# Reading a minibinder's interface with a bacterial activator of HSP90 ATPase

The binder covers a surface of helices, strands and loops on a bacterial activator of HSP90 ATPase, where aromatic and aliphatic side chains mix with polar ones. It is a 64-residue minibinder with three helices and a proline-rich loop after the first.

Target: MRDPFSAYTDLQSIRYASYTNRWQSKESNTDMSSGYKINKEIKVKAHKSEVWKALTTPELITHYLMGAHVLSDWKVGSKIVYQGNFNGIDFRDEGIIDILDFERRYQYSYWSKNHGTENKPENYVSISYMIMDDNDGVIIKLTQSNYKSEKIAKSMEYIWDLILGNLKRFLENKQA

Starting binder: MSKVKDEAAKFLSPPNGPPNLEILKKVKKILTEKLDLNNPEEKRLLEIVDRLIKIAEEEEKKKQ

Computed backbone of the complex, before any changes:
């Protein structure tokens, strides 16, 4: 593969068009009124390359997602699995990578066997990490969507605070 | 470092989607046995699990 930058340039054009459609279409946010979202931001004193590695490297992921093992080919459209065991209860979150925009955005959609739903497209939830430059580090923005109710989404905000706190500490301790 | 709190947060967090009542009750039993309820973060985690259980129970009643 001698011309990866041409492919990268083509992906950036597609990403720009998709981004523009999302902002120009009210359907991206308001038509998802049956699904609820969590939005979180953290500021991290780390380089975006270290953040990208932490989000996409299985050996690093287990340091801040305790007990999780990740399997994927790490390509858009590839299967991705987060799996492990909590005190005798197995979990297996199965999904597909939607976006893998190097050092800028990582998104996948997934379904979990432990949530009492069938493995059907309407039962998938999506999670998106966005990495934005900041003066002395980065801002990581997390969006978790397609929760069935506002009460569930609000309850899950504390869980995300714990996870993002672990990620921030992991990244900032490597810089110290 | 509270490993059970962080393991539970991963188990309950983002890949998990909508709550499953039977699994939430198992999680509550485990956390009740292992968490230090004098620790505010661990107490709050158990309160969140209780809230998720109440939501799931309300949804089960609507199906009756």
């Amino acid at each position: 593969m001698r011309d990866p930058f041409s492919a990268y340039t083509d992906l950036q054009s597609i990403r720009y068009a998709s981004y523009t459609n999302r902002w120009q279409s009210k359907e991206s946010n308001t038509d998802m009124s049956s699904g609820y979202k969590i939005n979180k931001e953290i500021k991290v004193k780390a380089h975006k390359s270290e953040v990208w590695k932490a989000l996409t490297t299985p050996e690093l992921i287990t340091h801040y997602l305790m007990g999780a093992h990740v399997l994927s080919d790490w390509k858009v459209g590839s299967k991705i699995v987060y799996q492990g065991n909590f005190n005798g209860i197995d979990f297996r979150d199965e999904g597909i990578i939607d976006i893998l925009d190097f050092e800028r955005r990582y998104q996948y959609s997934y379904w979990s066997k432990n949530h009492g739903t069938e493995n059907k497209p309407e039962n998938y939830v999506s999670i998106s990490y966005m990495i934005m430059d900041d003066n002395d580090g980065v801002i990581i923005k997390l969006t978790q969507s397609n929760y069935k109710s506002e009460k569930i989404a609000k309850s899950m905000e504390y869980i995300w605070d714990l996870i993002l706190g672990n990620l921030k500490r992991f990244l900032e301790n490597k810089q110290a | 470092m509270s490993k059970v709190k962080d393991e539970a947060a991963k188990f309950l967090s983002p890949p998990n989607g909508p709550p499953n009542l039977e699994i939430l009750k198992k999680v509550k039993k485990i956390l009740t046995e292992k968490l230090d309820l004098n620790n505010p973060e661990e107490k709050r985690l158990l309160e969140i699990v209780d809230r998720l259980i109440k939501i799931a129970e309300e949804e089960e009643k609507k199906k009756q």

All structures and outcomes here come from computer modelling, and none is measured. Each trial makes substitutions in the parent sequence, the best binder so far.

## The helical contacts

Trial 1. What happens on changing alanine 9 to glutamine, isoleucine 23 to asparagine, arginine 44 to alanine and arginine 51 to histidine?

Prediction: The variant ranks far lower, and no reliable complex forms in the model. In the parent, Ala9, Ile23 and Arg44 rest against target Leu162, Asn114 and Tyr158 respectively, while Arg51 grazes target Ser155. All three helices change, so no single substitution can be blamed.

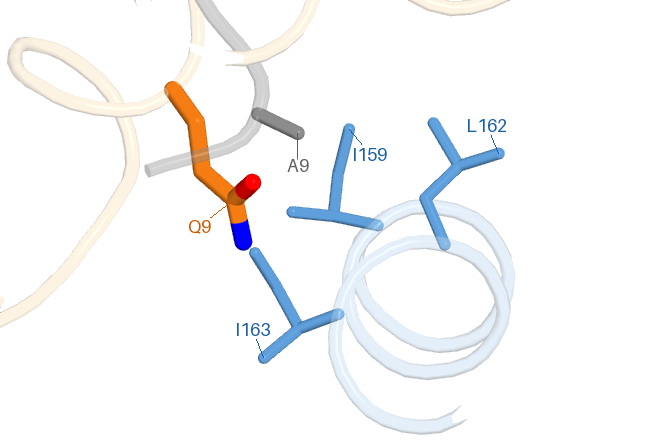
Alanine 9 to glutamine, overlaid on the parent pose near Ile159, Leu162 and Ile163, with the old side chain gray, the new one orange and target residues blue. The close-ups each come from a single predicted structure, whose polar contacts are dashed; the text counts only contacts that most of the models share.

Trial 2. How does leucine 52 to arginine fare?

Prediction: It comes out far behind, without a dependable pose. Leu52, in helix 3, lies against target Ser155 and Met156. A long, charged side chain probably cannot replace this compact hydrophobic contact.

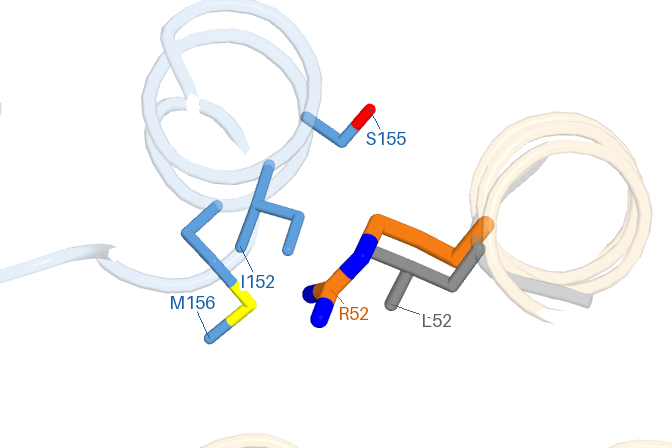
Leucine 52 to arginine, overlaid on the parent pose near target Ser155 and Met156.

## The loop and neighboring helices

Trial 3. What follows from proline 15 to asparagine with isoleucine 30 to asparagine?

Prediction: The modelled interface deteriorates sharply, leaving the binder's placement uncertain. The parent's loop sets Pro15 against target Asp93 and Tyr110, and helix 2 sets Ile30 against target Phe86 and Asn87. Either loss of nonpolar packing could be responsible.

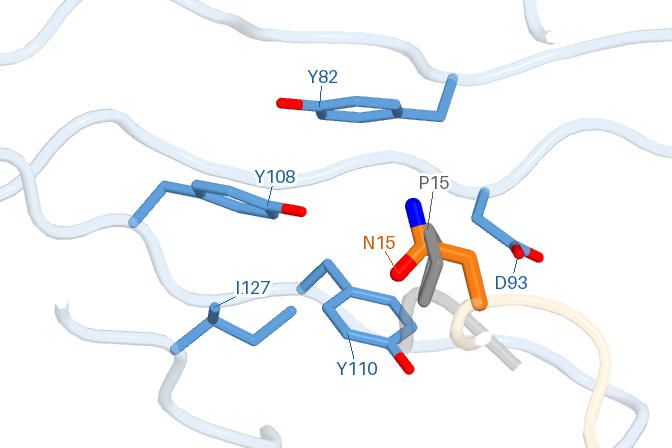
Proline 15 to asparagine, with target Tyr82, Asp93 and Tyr110.

Trial 4. And proline 15 to tyrosine with isoleucine 23 to serine?

Prediction: This pair also ranks far lower and yields no trustworthy pose. Tyrosine may be too bulky for Pro15's place beside target Tyr110, or serine may cover target Asn114 less well than Ile23 does.

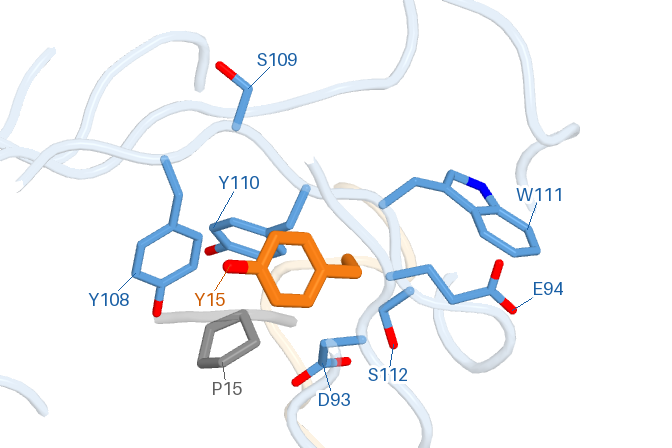
Proline 15 to tyrosine, overlaid on the parent pose near target Asp93 and Tyr110.

Trial 5. What is the effect of proline 14 to glycine, asparagine 16 to proline, glutamate 41 to lysine and arginine 44 to lysine?

Prediction: The modelled interface improves, and all four enter the parent sequence. The binder shifts. Position 14 gives up packing on target Ile127 and Trp160. Position 16 trades a backbone hydrogen bond to target His115 for bonds to Tyr110 and Gln144, and its proline ring meets target Ile159, Trp160 and Ile163. Positions 41 and 44 keep their contacts with target Tyr158. The reshaped loop is a plausible cause, though no substitution is isolated.

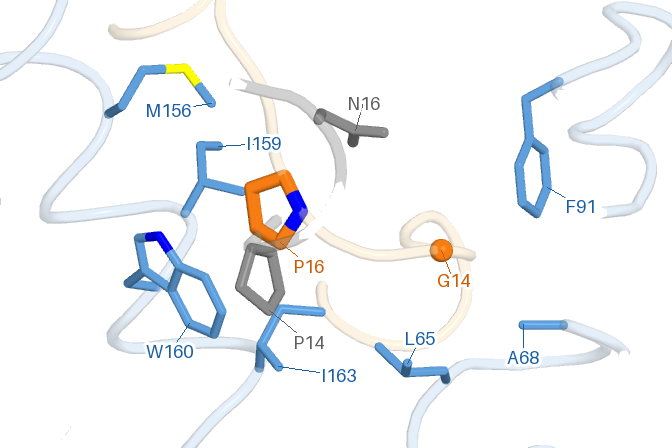
Asparagine 16 to proline and proline 14 to glycine near target Phe91, Ile159 and Trp160, with the old binder laid onto the new pose.

Trial 6. What does proline 15 to glycine do?

Prediction: It ranks higher and is carried forward. Pro15, by now resting on target Tyr82, gives way to a glycine whose backbone hydrogen-bonds to target Ser112. The binder moves again, bringing Val4 onto target Phe86 and Lys5 onto Leu162, while Leu12 leaves target Leu162 and Ile163. Glycine's small size and flexibility probably let the loop settle better.

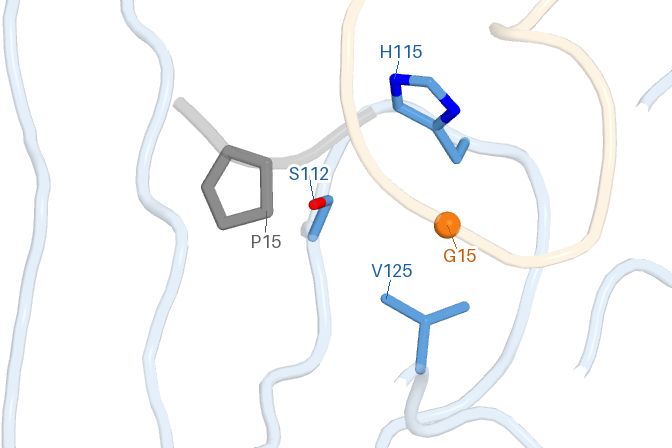
Proline 15 to glycine near target Ser112, His115 and Val125, with the old binder laid onto the new pose.

Trial 7. How does isoleucine 30 to alanine compare?

Prediction: It is expected to hurt. Ala30 still reaches target Phe86 and Asn87, but a methyl group presumably covers less of the aromatic ring than isoleucine does.

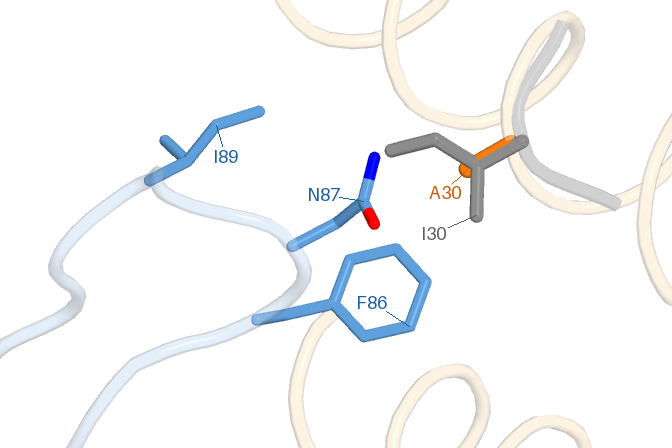
Isoleucine 30 to alanine, with target Phe86, Asn87 and Ile89.

Trial 8. What comes of phenylalanine 11 to tyrosine, leucine 12 to lysine, proline 18 to arginine and glutamate 58 to glutamine?

Prediction: The variant falls far behind, and the model cannot place it reliably. In the parent, Phe11 nestles among target Phe86, Ile89 and Phe91, Leu12 meets target Ile159, and Pro18 meets target Ile152. Glu58 forms a salt bridge with target Lys151. Three nonpolar contacts gain polar or charged groups and a charge pair disappears, and any of these could matter.

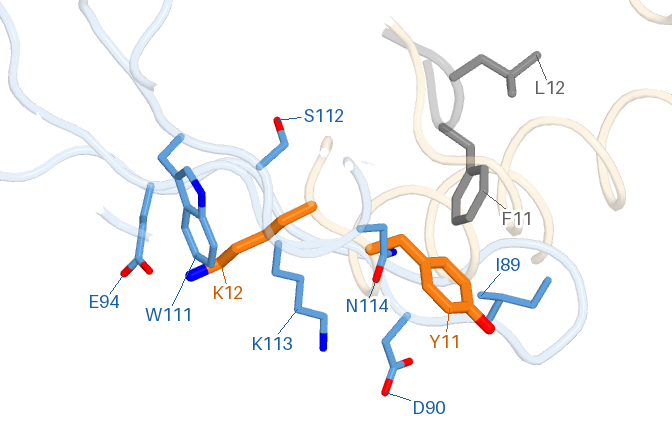
Phenylalanine 11 to tyrosine and leucine 12 to lysine, overlaid on the parent pose near target Ile89, Asp90 and Asn114.

Trial 9. Where does proline 19 to valine rank?

Prediction: It is about level with the parent, which stays. Position 19 moves from target His115 to Ile152, while binder Pro18 leaves Ile152 for target Thr117 and Lys148. Binder Pro16 loses its contacts with Lys148. The loop seems to exchange one set of contacts for a comparable one.

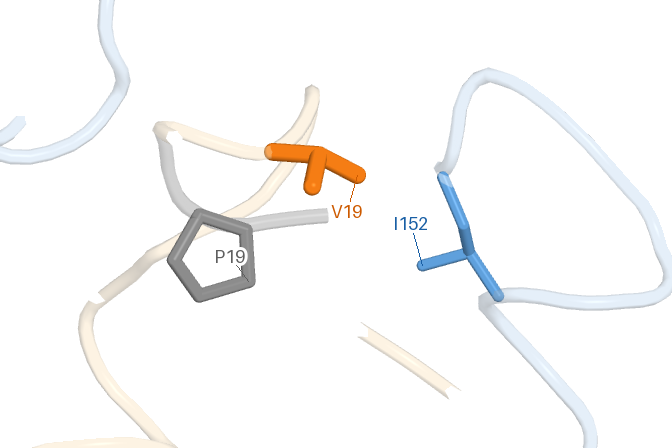
Proline 19 to valine near target Ile152, with the old binder laid onto the new pose.

## Helix 1 and the surrounding contacts

Trial 10. What happens with glutamate 7 to proline, alanine 8 to glycine, leucine 45 to valine and isoleucine 55 to phenylalanine?

Prediction: The set ranks far lower, with no credible pose. Proline and glycine may unsettle helix 1 where Glu7 and Ala8 meet target Phe86. Alternatively, phenylalanine may crowd Ile55's site against target Lys151 and Ile152. Leu45 has only glancing contacts, but its substitution cannot be cleared.

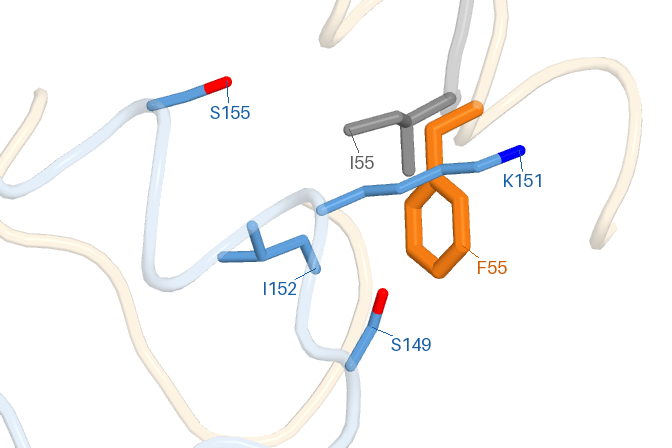
Isoleucine 55 to phenylalanine, with target Lys151, Ile152 and Ser155.

Trial 11. What about lysine 5 to glutamine, aspartate 6 to arginine, glutamate 7 to serine and alanine 8 to valine?

Prediction: The modelled interface deteriorates greatly. Gln5 gains a hydrogen bond to target Tyr158, but position 6 loses its bond to target Asn166 and brings a positive charge near target Arg169. Positions 6 and 7 both leave target Met66, and binder residues 8 and 27 lose steady contact with target Phe86. Repulsion and looser packing may both contribute.

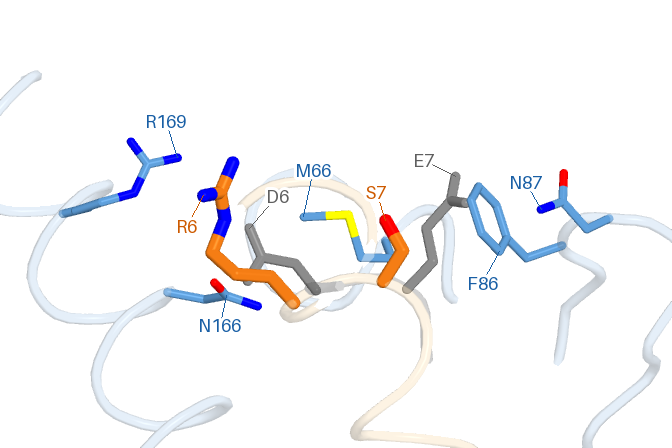
Aspartate 6 to arginine and glutamate 7 to serine, with target Met66, Phe86, Asn166 and Arg169.

Trial 12. How do valine 4 to tyrosine, glycine 15 to leucine, glycine 17 to glutamine and isoleucine 23 to glutamine fare together?

Prediction: They come out far behind, and the pose becomes uncertain. The parent's Gly15 and Gly17 make backbone hydrogen bonds to target Ser112 and His115, where side chains may not fit. Val4 on target Phe86 and Ile23 on target Asn114 change too, so the cause remains open.

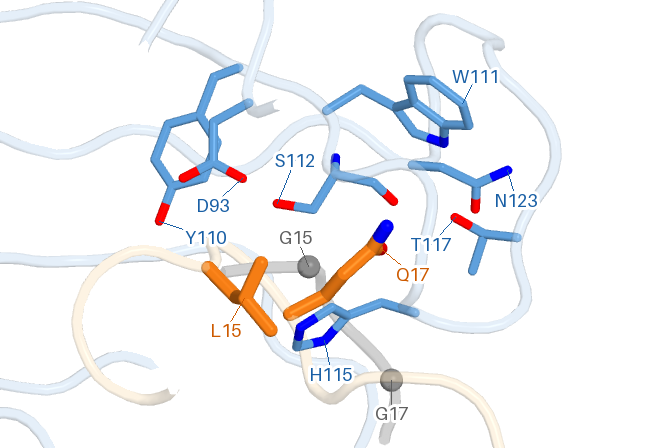
Glycine 17 to glutamine and glycine 15 to leucine, overlaid on the parent pose near target Tyr110, Ser112 and His115.

Trial 13. What is the effect of leucine 31 to glutamate?

Prediction: It is expected to hurt badly, and no convincing complex emerges. Leu31 only brushes target Phe86, so its interface contacts explain little. A charge here may disturb the binder's own hydrophobic core.

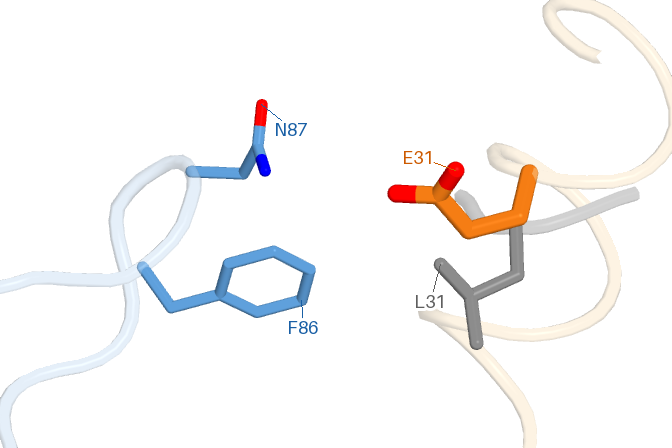
Leucine 31 to glutamate, overlaid on the parent pose near target Phe86 and Asn87.

Trial 14. And lysine 10 to aspartate with leucine 31 to isoleucine?

Prediction: The pair ranks lower. Lys10 lies along target Leu65, Ala68 and Phe91 and forms a salt bridge with target Asp93. Of these, Asp10 keeps only Leu65, adding a hydrogen bond to the backbone of target Met66. Ile31 brushes target Phe86 as leucine does. Losing lysine's reach and charge is the likelier cause, though it is not tested alone.

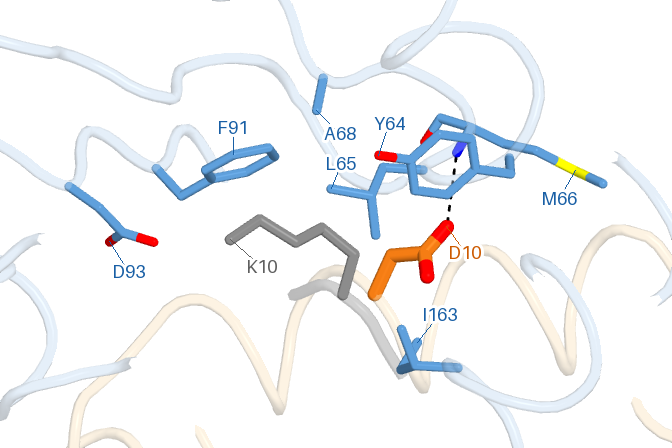
Lysine 10 to aspartate, with target Leu65, Met66, Phe91 and Asp93.

Trial 15. What follows from aspartate 6 to phenylalanine with proline 19 to methionine?

Prediction: The pair comes out ahead and joins the parent sequence. Phe6 gives up the hydrogen bond to target Asn166 but packs against it, Met66 and now Leu162. Met19 keeps proline's contact with target His115, adds Asn114, and forms a backbone hydrogen bond to His115. Binder Glu59 also gains a salt bridge with target Lys148. Either site could supply the gain.

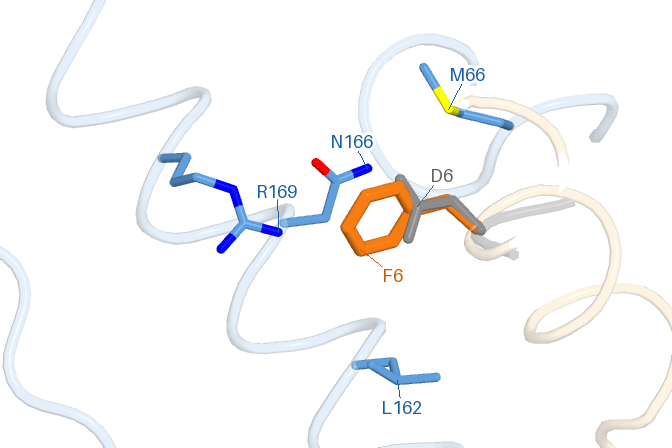
Aspartate 6 to phenylalanine, with target Met66, Leu162 and Asn166.

Trial 16. What does changing phenylalanine 6 to aspartate do?

Prediction: The ranking is essentially unchanged, so Phe6 stays. Asp6 regains the hydrogen bond to target Asn166 and loses contact with target Leu162. The two residues appear interchangeable, which points to Met19 as the main source of the previous gain.

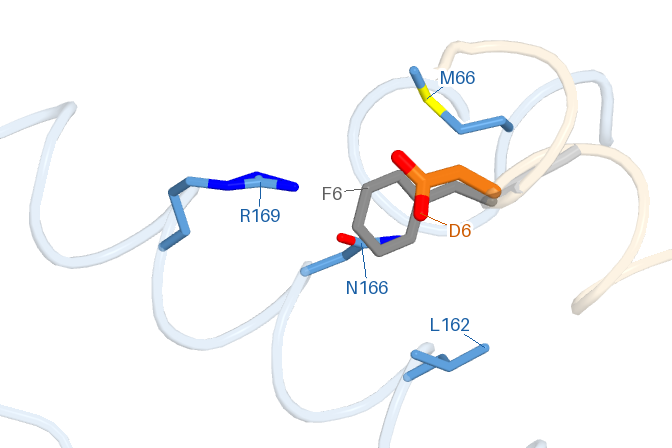
Phenylalanine 6 to aspartate, with target Met66, Leu162 and Asn166.

## The whole interface

The best design comes from trial 15. It ranks far above the start, and its modelled interface is confident. It carries Phe6, Gly14, Gly15, Pro16, Met19, Lys41 and Lys44.

Final binder: MSKVKFEAAKFLSGGPGPMNLEILKKVKKILTEKLDLNNPKEKKLLEIVDRLIKIAEEEEKKKQ

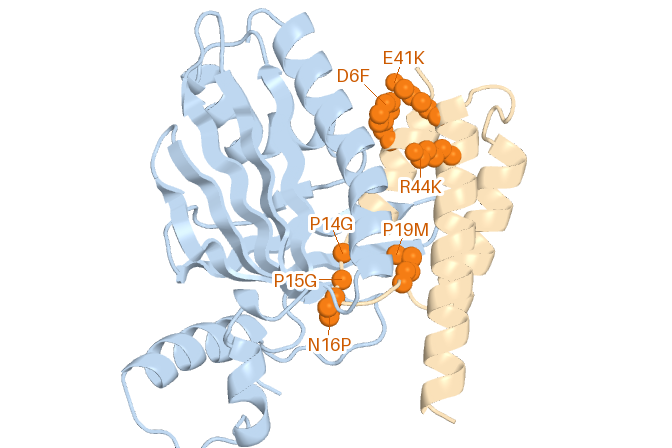
The final complex, with the target pale blue, the binder pale orange and side chains that differ from the start as orange spheres.

The predictions favor hydrophobic cover on two target patches. Binder Phe11, Val27 and Ile30 gather around target Phe86, and position 30 does better with isoleucine than alanine. Binder Ile48, Leu52 and Ile55 follow the target helix from Lys151 to Ile159. Charges complement this packing: binder Lys10 pairs with target Asp93, and Glu58 and Glu59 with target Lys151 and Lys148.

In the binder's loop, the predictions favor glycine at 15 and probably methionine at 19, with backbone hydrogen bonds around target Asn114 and His115. Gly14 and Pro16 are supported only as part of a group. Position 6 accepts phenylalanine or aspartate.

The clearest things to avoid are arginine at binder position 52 and glutamate at 31. With less certainty, since they appear only in combinations, the predictions also disfavor larger side chains at 15 and 17, polar ones at 23, aspartate at 10, arginine at 6 and helix-breaking residues at 7 and 8.